The target was a papain fold toxin domain-containing protein from Cyanophyceae, possibly a single domain of it.

Target sequence: MILHIQISTNSQDPIYGRICDDSIGELIATTGHHEGVIIEINDGELVFDNIHHQGITRLNWIQNLYSPILDAGLEFQITETYF

Starting minibinder: NVTEIEIIILKSDNKVYIIMFSDEIDEKTGELLGTAIDVYRYDKKTKTLTLLAYTYAEAENALKKYDYIKSLSKEELLKILDEGKAQELLNKGQ

The predicted pose of the binder on its target:
Amino acid sequence: MILHIQISTNSQDPIYGRICDDSIGELIATTGHHEGVIIEINDGELVFDNIHHQGITRLNWIQNLYSPILDAGLEFQITETYF
Amino acid sequence: NVTEIEIIILKSDNKVYIIMFSDEIDEKTGELLGTAIDVYRYDKKTKTLTLLAYTYAEAENALKKYDYIKSLSKEELLKILDEGKAQELLNKGQ
Repeated sequence: MILHIQISTNSQDPIYGRICDDSIGELIATTGHHEGVIIEINDGELVFDNIHHQGITRLNWIQNLYSPILDAGLEFQITETYF
Repeated sequence: NVTEIEIIILKSDNKVYIIMFSDEIDEKTGELLGTAIDVYRYDKKTKTLTLLAYTYAEAENALKKYDYIKSLSKEELLKILDEGKAQELLNKGQ
């Protein structure tokens, strides 16, 4: 199983288009868009992106993401494409 | 600075190729400083991920490499990657 996962804030606003990865305390998007690849290995799935080259669980990957939209009571849009 | 990602995924039978573009962008100006490009192969049968090729290109060369790769059809990319020419793919555009 392999999936393309895309995260969107649905905004390119200078504030709401920002996405941070809390695991590294760094800004990883200014366009409101981030993405990764989900790969099945062993007894689970790992997400790979430009930050997590060795993979991270889907739960931890999602939990690391922060955007000001969350403070506004909104949530990320998540799109998964099966391959 | 900000490192933004774009991913191309190419499926062929039991293999999946992943081309990952990691654009380094000046946060204040929006200027592209450079791009790291990784090419992986995922084998669905063995559930293994292999790094086939890597490069980093600065600014204008990054754009040339990006444009070259995007100009190829999925069929052309698959043929190159199936022939074990991932590093040649990344060297093009110089």

Nothing here was measured: the structures and binding effects all came from computational prediction.

## Step 1: T3N, E24I, I69L

The swaps T3N, E24I and I69L gave a better predicted binder, which became the baseline. On the binder's first strand, N3 kept threonine's backbone hydrogen bond to target N50, bonded further to that residue, and paired backbones with target L27. The other swaps had no lasting target contacts, so N3 was the likeliest contributor, though it was not isolated.

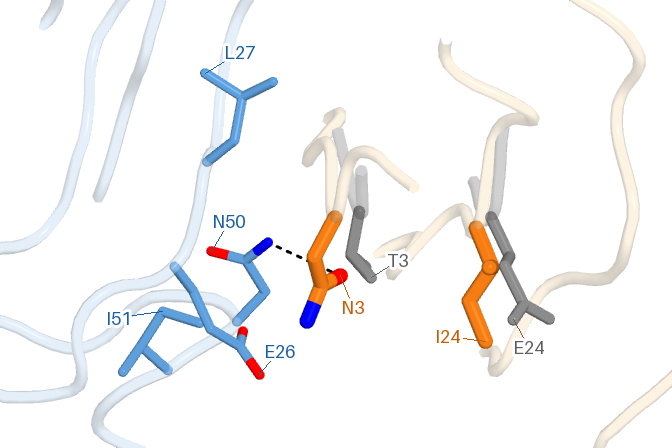
T3N and E24I near target E26, L27, N50 and I51, with old side chains gray, new ones orange and target residues blue. Each close-up shows one of several predicted models, with close polar atoms joined by dashes; the text follows the consensus of the predictions, so the two can differ.

## Step 2: E4M, Y42W, K47Y

Computed binding fell sharply with E4M, Y42W and K47Y. M4 gained contact with target H34, D49 and N50. However, W42 lacked tyrosine's hydrogen bond to the target's E40 backbone, and Y47 gave up lysine's salt bridge to E40. Losing these polar links may have outweighed the added packing.

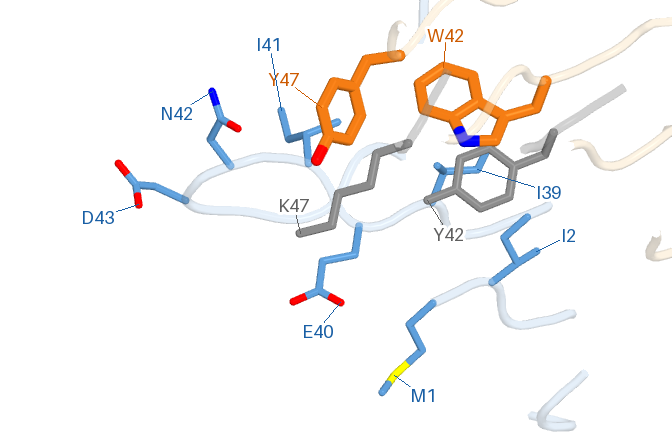
Y42W and K47Y beside target I2, I39, E40 and N42.

## Step 3: G34S, L63K

With G34S in the third strand and L63K in the helix, computed binding went up, and both joined the baseline. Neither position held a steady target contact before or after, so the contacts did not explain the gain.

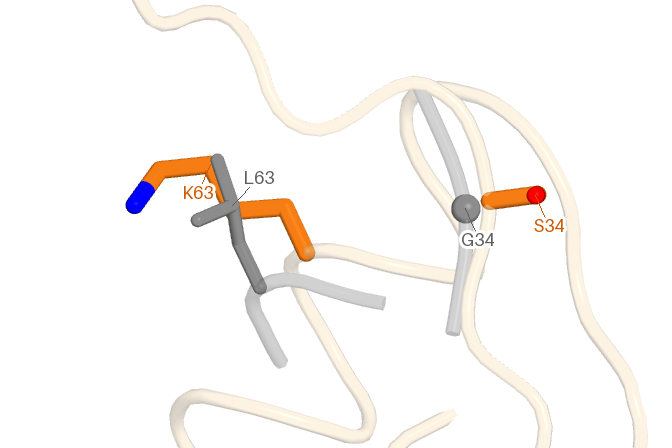
G34S and L63K, with no target residue close enough to show.

## Step 4: E4R, I5M, I9T

E4R, I5M and I9T, all in the first strand, made a much poorer predicted binder. R4 found no stable partner, and M5 traded target N50 for G36. The smaller, polar T9 still reached target F83 but lost H4, possibly leaving that aromatic patch underfilled.

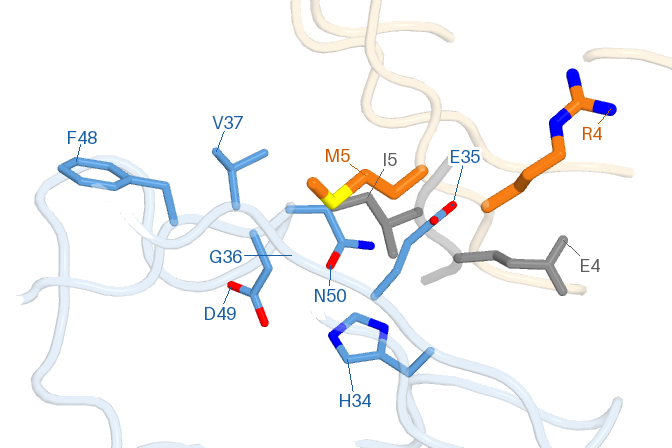
I5M and E4R with target E35, G36, D49 and N50.

## Step 5: I5V, D13G

The variant carrying I5V and D13G was a better predicted binder and became the baseline. V5 kept target E35 and N50 and exchanged D49 for H34. Nearby, binder E4 gained a backbone hydrogen bond to target N50 and binder S22 settled against it, while N3 lost its extra bond there. Valine suits strands and may have allowed a closer fit. Loop position 13 made no steady contact either way, but a role for glycine could not be excluded.

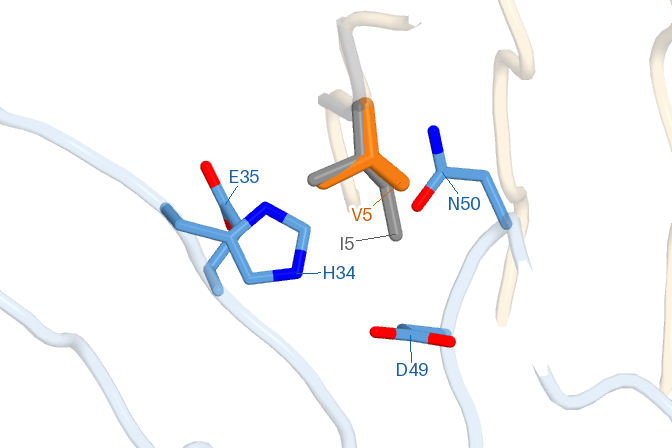
I5V among target H34, E35, D49 and N50.

## Step 6: E4I, I18K

After E4I and I18K, computed binding dropped steeply, and the model could not place the binder reliably. I18, on the second strand, had rested against target I2 and V37. A charge on that hydrophobic surface was a plausible cause, although E4I may have contributed.

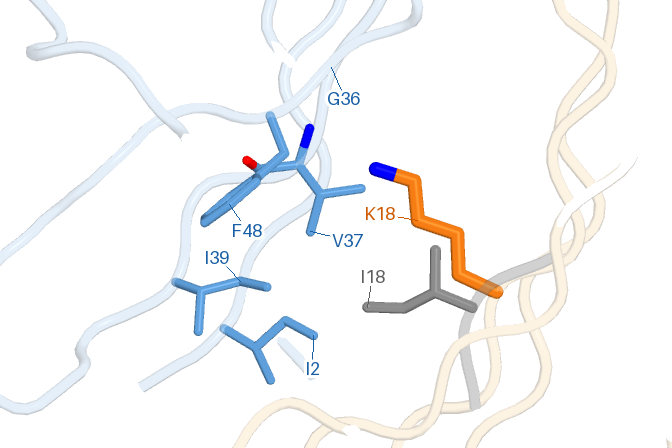
I18K laid onto the earlier pose, near target I2, V37, I39 and F48.

## Step 7: V5N, I7T, Y42D

Combining V5N, I7T and Y42D produced a far poorer predicted binder with no dependable docking position. V5 had lain against target H34, E35 and N50, I7 along target E35 to V37, and Y42 against target I2 and I39. Each swap removed nonpolar surface, and D42 probably also brought negative charge near target E40.

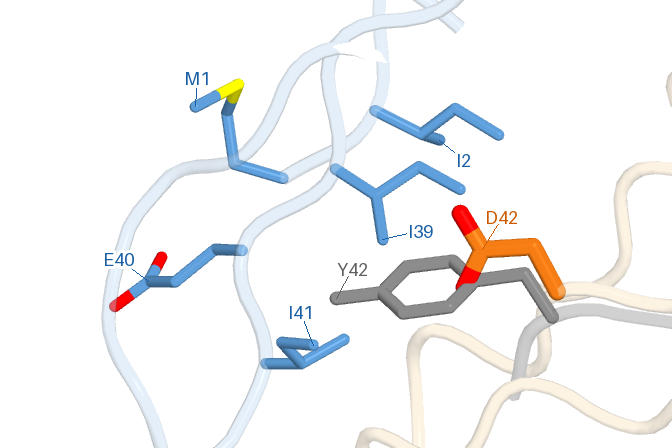
Y42D laid onto the earlier pose, beside target M1, I2, I39 and E40.

## Step 8: N3Q, D38L, K44I

N3Q, D38L and K44I left computed binding about level, and the baseline stood. Q3 kept the backbone bonds to target L27 and N50 but traded a hydrogen bond with E26 for contact with I51. L38 reached target H53, while I44 lost lysine's hold on target I2 and F83. Gains and losses may have cancelled.

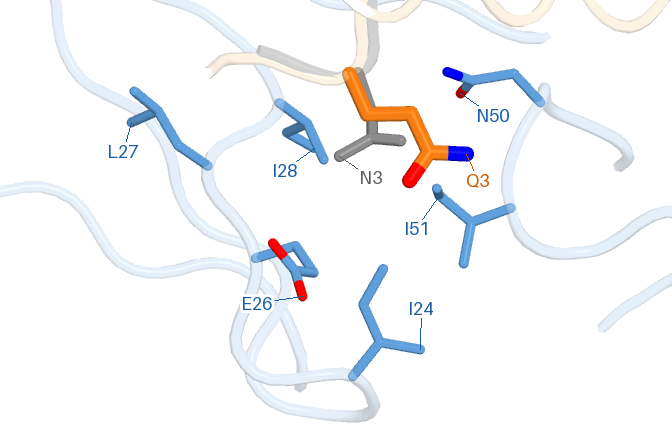
N3Q near target E26, L27, N50 and I51.

## Step 9: I18G, S22Y

Computed binding went far down with the second-strand swaps I18G and S22Y, leaving no trustworthy model of the complex. Glycine removed the side chain covering target I2 and V37, and tyrosine may have been too bulky for serine's place against target N50. Either could have been responsible.

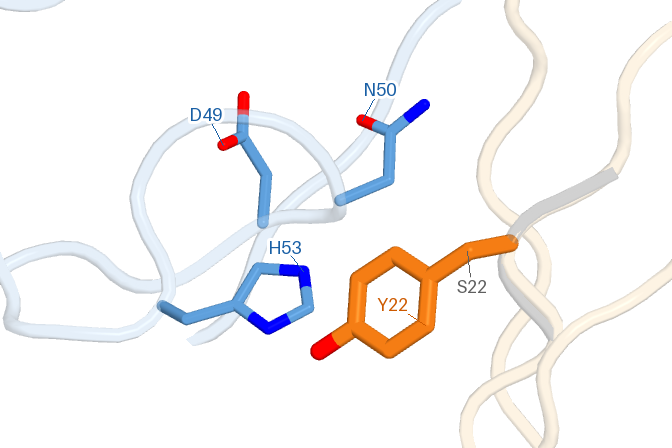
S22Y laid onto the earlier pose, by target D49, N50 and H53.

## Step 10: E4Q, I18W

The pair E4Q and I18W made little difference to computed binding and was not kept. W18 retained target I2 and V37 and extended to I39 and F48, while Q4 lost the backbone bond to target N50. The hydrophobic patch apparently had room for a large ring, though the pair brought no net benefit.

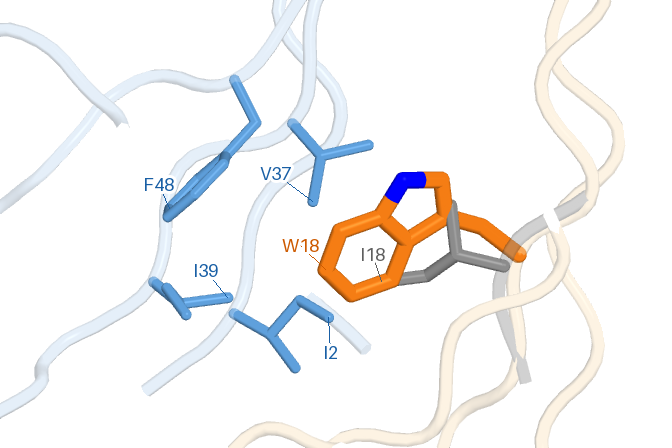
I18W against target I2, V37, I39 and F48.

## Step 11: V2W, E27F

V2W with E27F was a poorer predicted binder. F27, in a binder loop, still touched target L27 but could not replace glutamate's salt bridge to target R18. W2 lost target A29, and binder N3 and E4 lost their backbone bonds to target N50, suggesting that the bulk disturbed the strand.

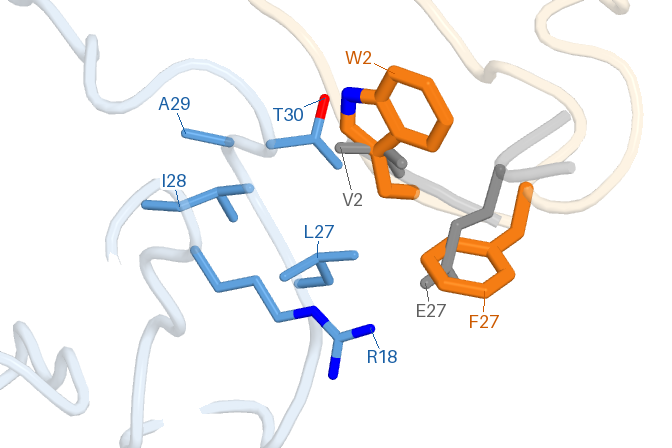
V2W and E27F with target R18, L27, I28, A29 and T30.

## Step 12: N3L, E4D, I9W

Swapping in N3L, E4D and I9W sent computed binding down a long way. Positions 3 and 4 kept their backbone bonds, and W9 added target V37 to H4 and F83. L3 lay against target E26 and I51 but could not hydrogen-bond to E26, and binder V2 lost target T30. These modest changes did not account for so large a drop.

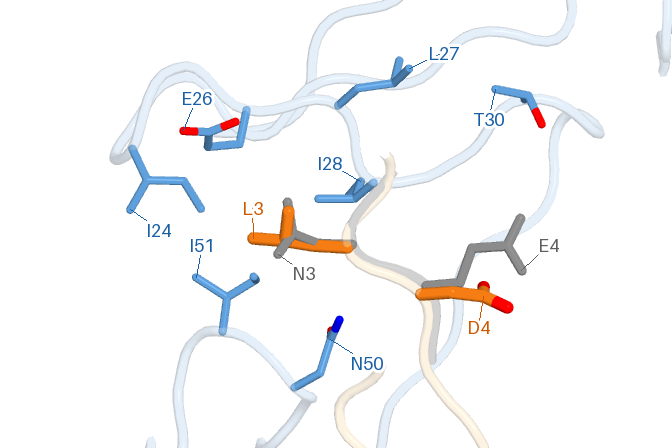
N3L and E4D near target E26, L27, N50 and I51.

## Step 13: V2D, M20L

A much poorer predicted binder resulted from V2D and M20L, and the pose shifted. V2 had nestled along target L27 to T30, whereas D2 only grazed T31. L20 met target F48 instead of D49, and binder positions 3 and 4 lost their backbone bonds to target L27 and N50. Charge at a nonpolar contact may have dislodged the strand.

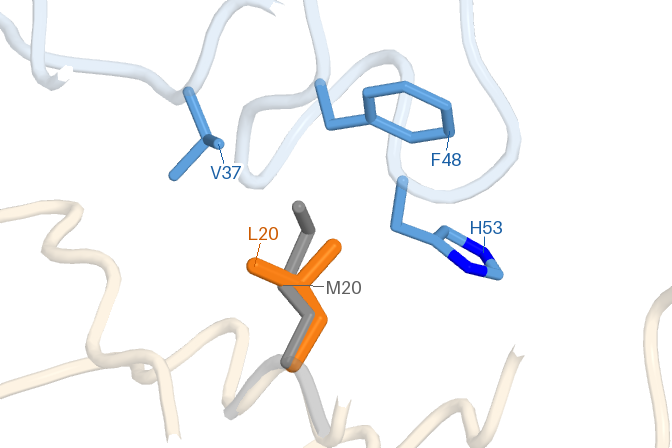
M20L, with the old binder laid onto the new pose, near target V37, F48 and H53.

## Step 14: N3L, E4R

N3L paired with E4R lowered computed binding greatly. L3 stayed paired with target L27 and touched I51, but its hydrogen bonds to E26 and N50 were gone. R4 merely brushed target I28, so neither position anchored the strand to target N50 any longer.

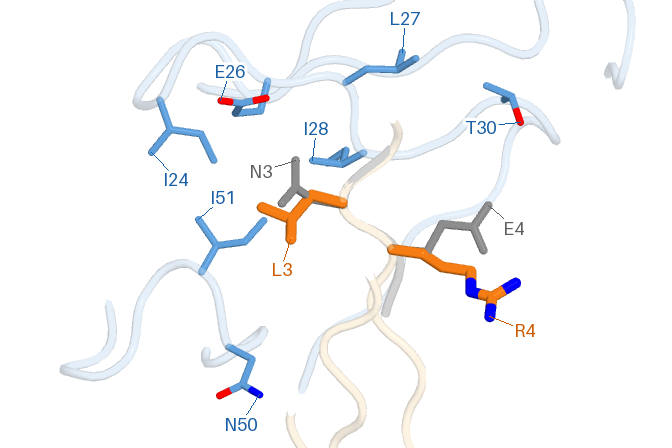
N3L and E4R by target E26, L27, I28, N50 and I51.

## Step 15: E4R, V16R, S22D

Computed binding went down under E4R, V16R and S22D. R16 kept target I2 and hydrogen-bonded to the F83 backbone, a link that binder K44 lost. D22 added a hydrogen bond to target N50, but apparently could not make up for the backbone bonds that positions 3 and 4 lost there.

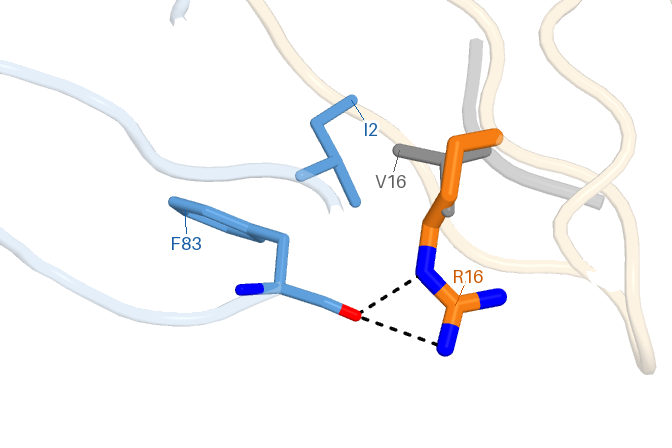
V16R beside target I2 and F83.

## Step 16: N3I, E4R

The design with N3I and E4R was a far poorer predicted binder. I3 kept the pairing with target L27 and leaned on E26 without hydrogen-bonding to it. R4 had no steady contact, and both backbone bonds to target N50 disappeared. The resemblance to step 14 suggested a shared cause, without separating the swaps.

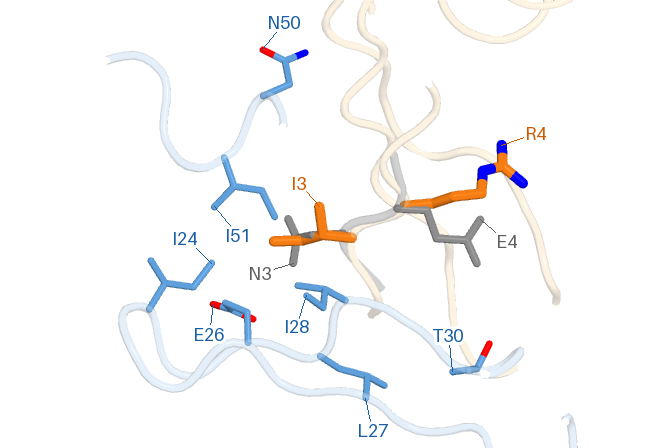
N3I and E4R near target E26, L27, N50 and I51.

## Step 17: M20I, K47E

M20I and K47E reduced computed binding. I20 kept target D49 and added F48, while binder E4 lost its bond to target N50. On the fourth strand, E47 replaced the salt bridge to target E40 with a like charge, making repulsion a likely factor.

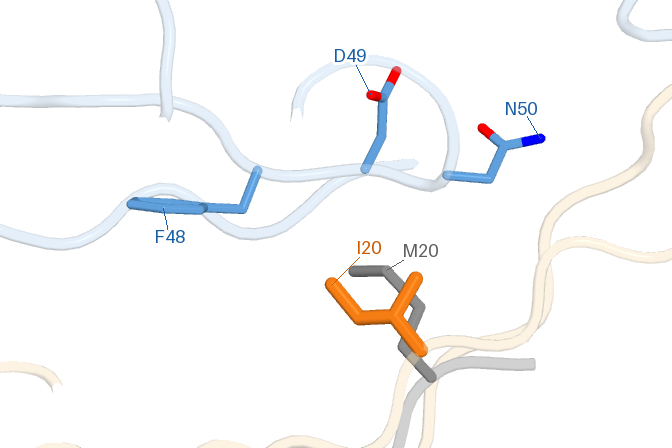
M20I with target F48, D49 and N50.

## Final design

The best design was the baseline from step 5, carrying T3N, I5V, D13G, E24I, G34S, L63K and I69L. It was a far better predicted binder than the start, with a confidently modelled interface.

Final sequence: NVNEVEIIILKSGNKVYIIMFSDIIDEKTGELLSTAIDVYRYDKKTKTLTLLAYTYAEAENAKKKYDYLKSLSKEELLKILDEGKAQELLNKGQ

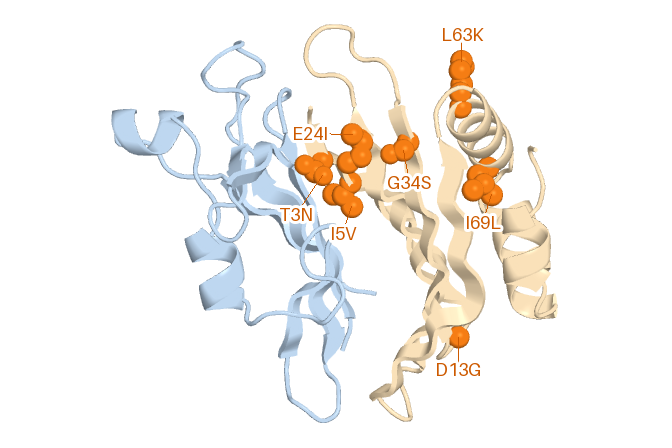
The final complex, with the target pale blue, the binder pale orange and side chains that differ from the start as orange spheres.

## What the target wants

The predictions favored a first strand held by backbone hydrogen bonds to target L27 and N50, with compact valines at binder positions 2 and 5 and an amide at 3. Glutamate at 4 accompanied every gain, and glutamine appeared tolerable. Every variant with arginine at 4, or leucine or isoleucine at 3, was a poorer predicted binder, though none of these swaps was tested alone.

Hydrophobic side chains were favored at binder positions 7, 9, 16, 18 and 49, covering target I2, H4, V37, I39, F48 and F83. Position 18 accepted isoleucine or tryptophan, while variants with lysine or glycine there fared badly. Binder Y42 combined packing with hydrogen bonds to the target backbone, and salt bridges joined binder E27 to target R18 and binder K47 to target E40. The predictions argued against breaking those pairs, putting charge on the hydrophobic patch, or adding side-chain contacts at the expense of the strand's backbone bonds.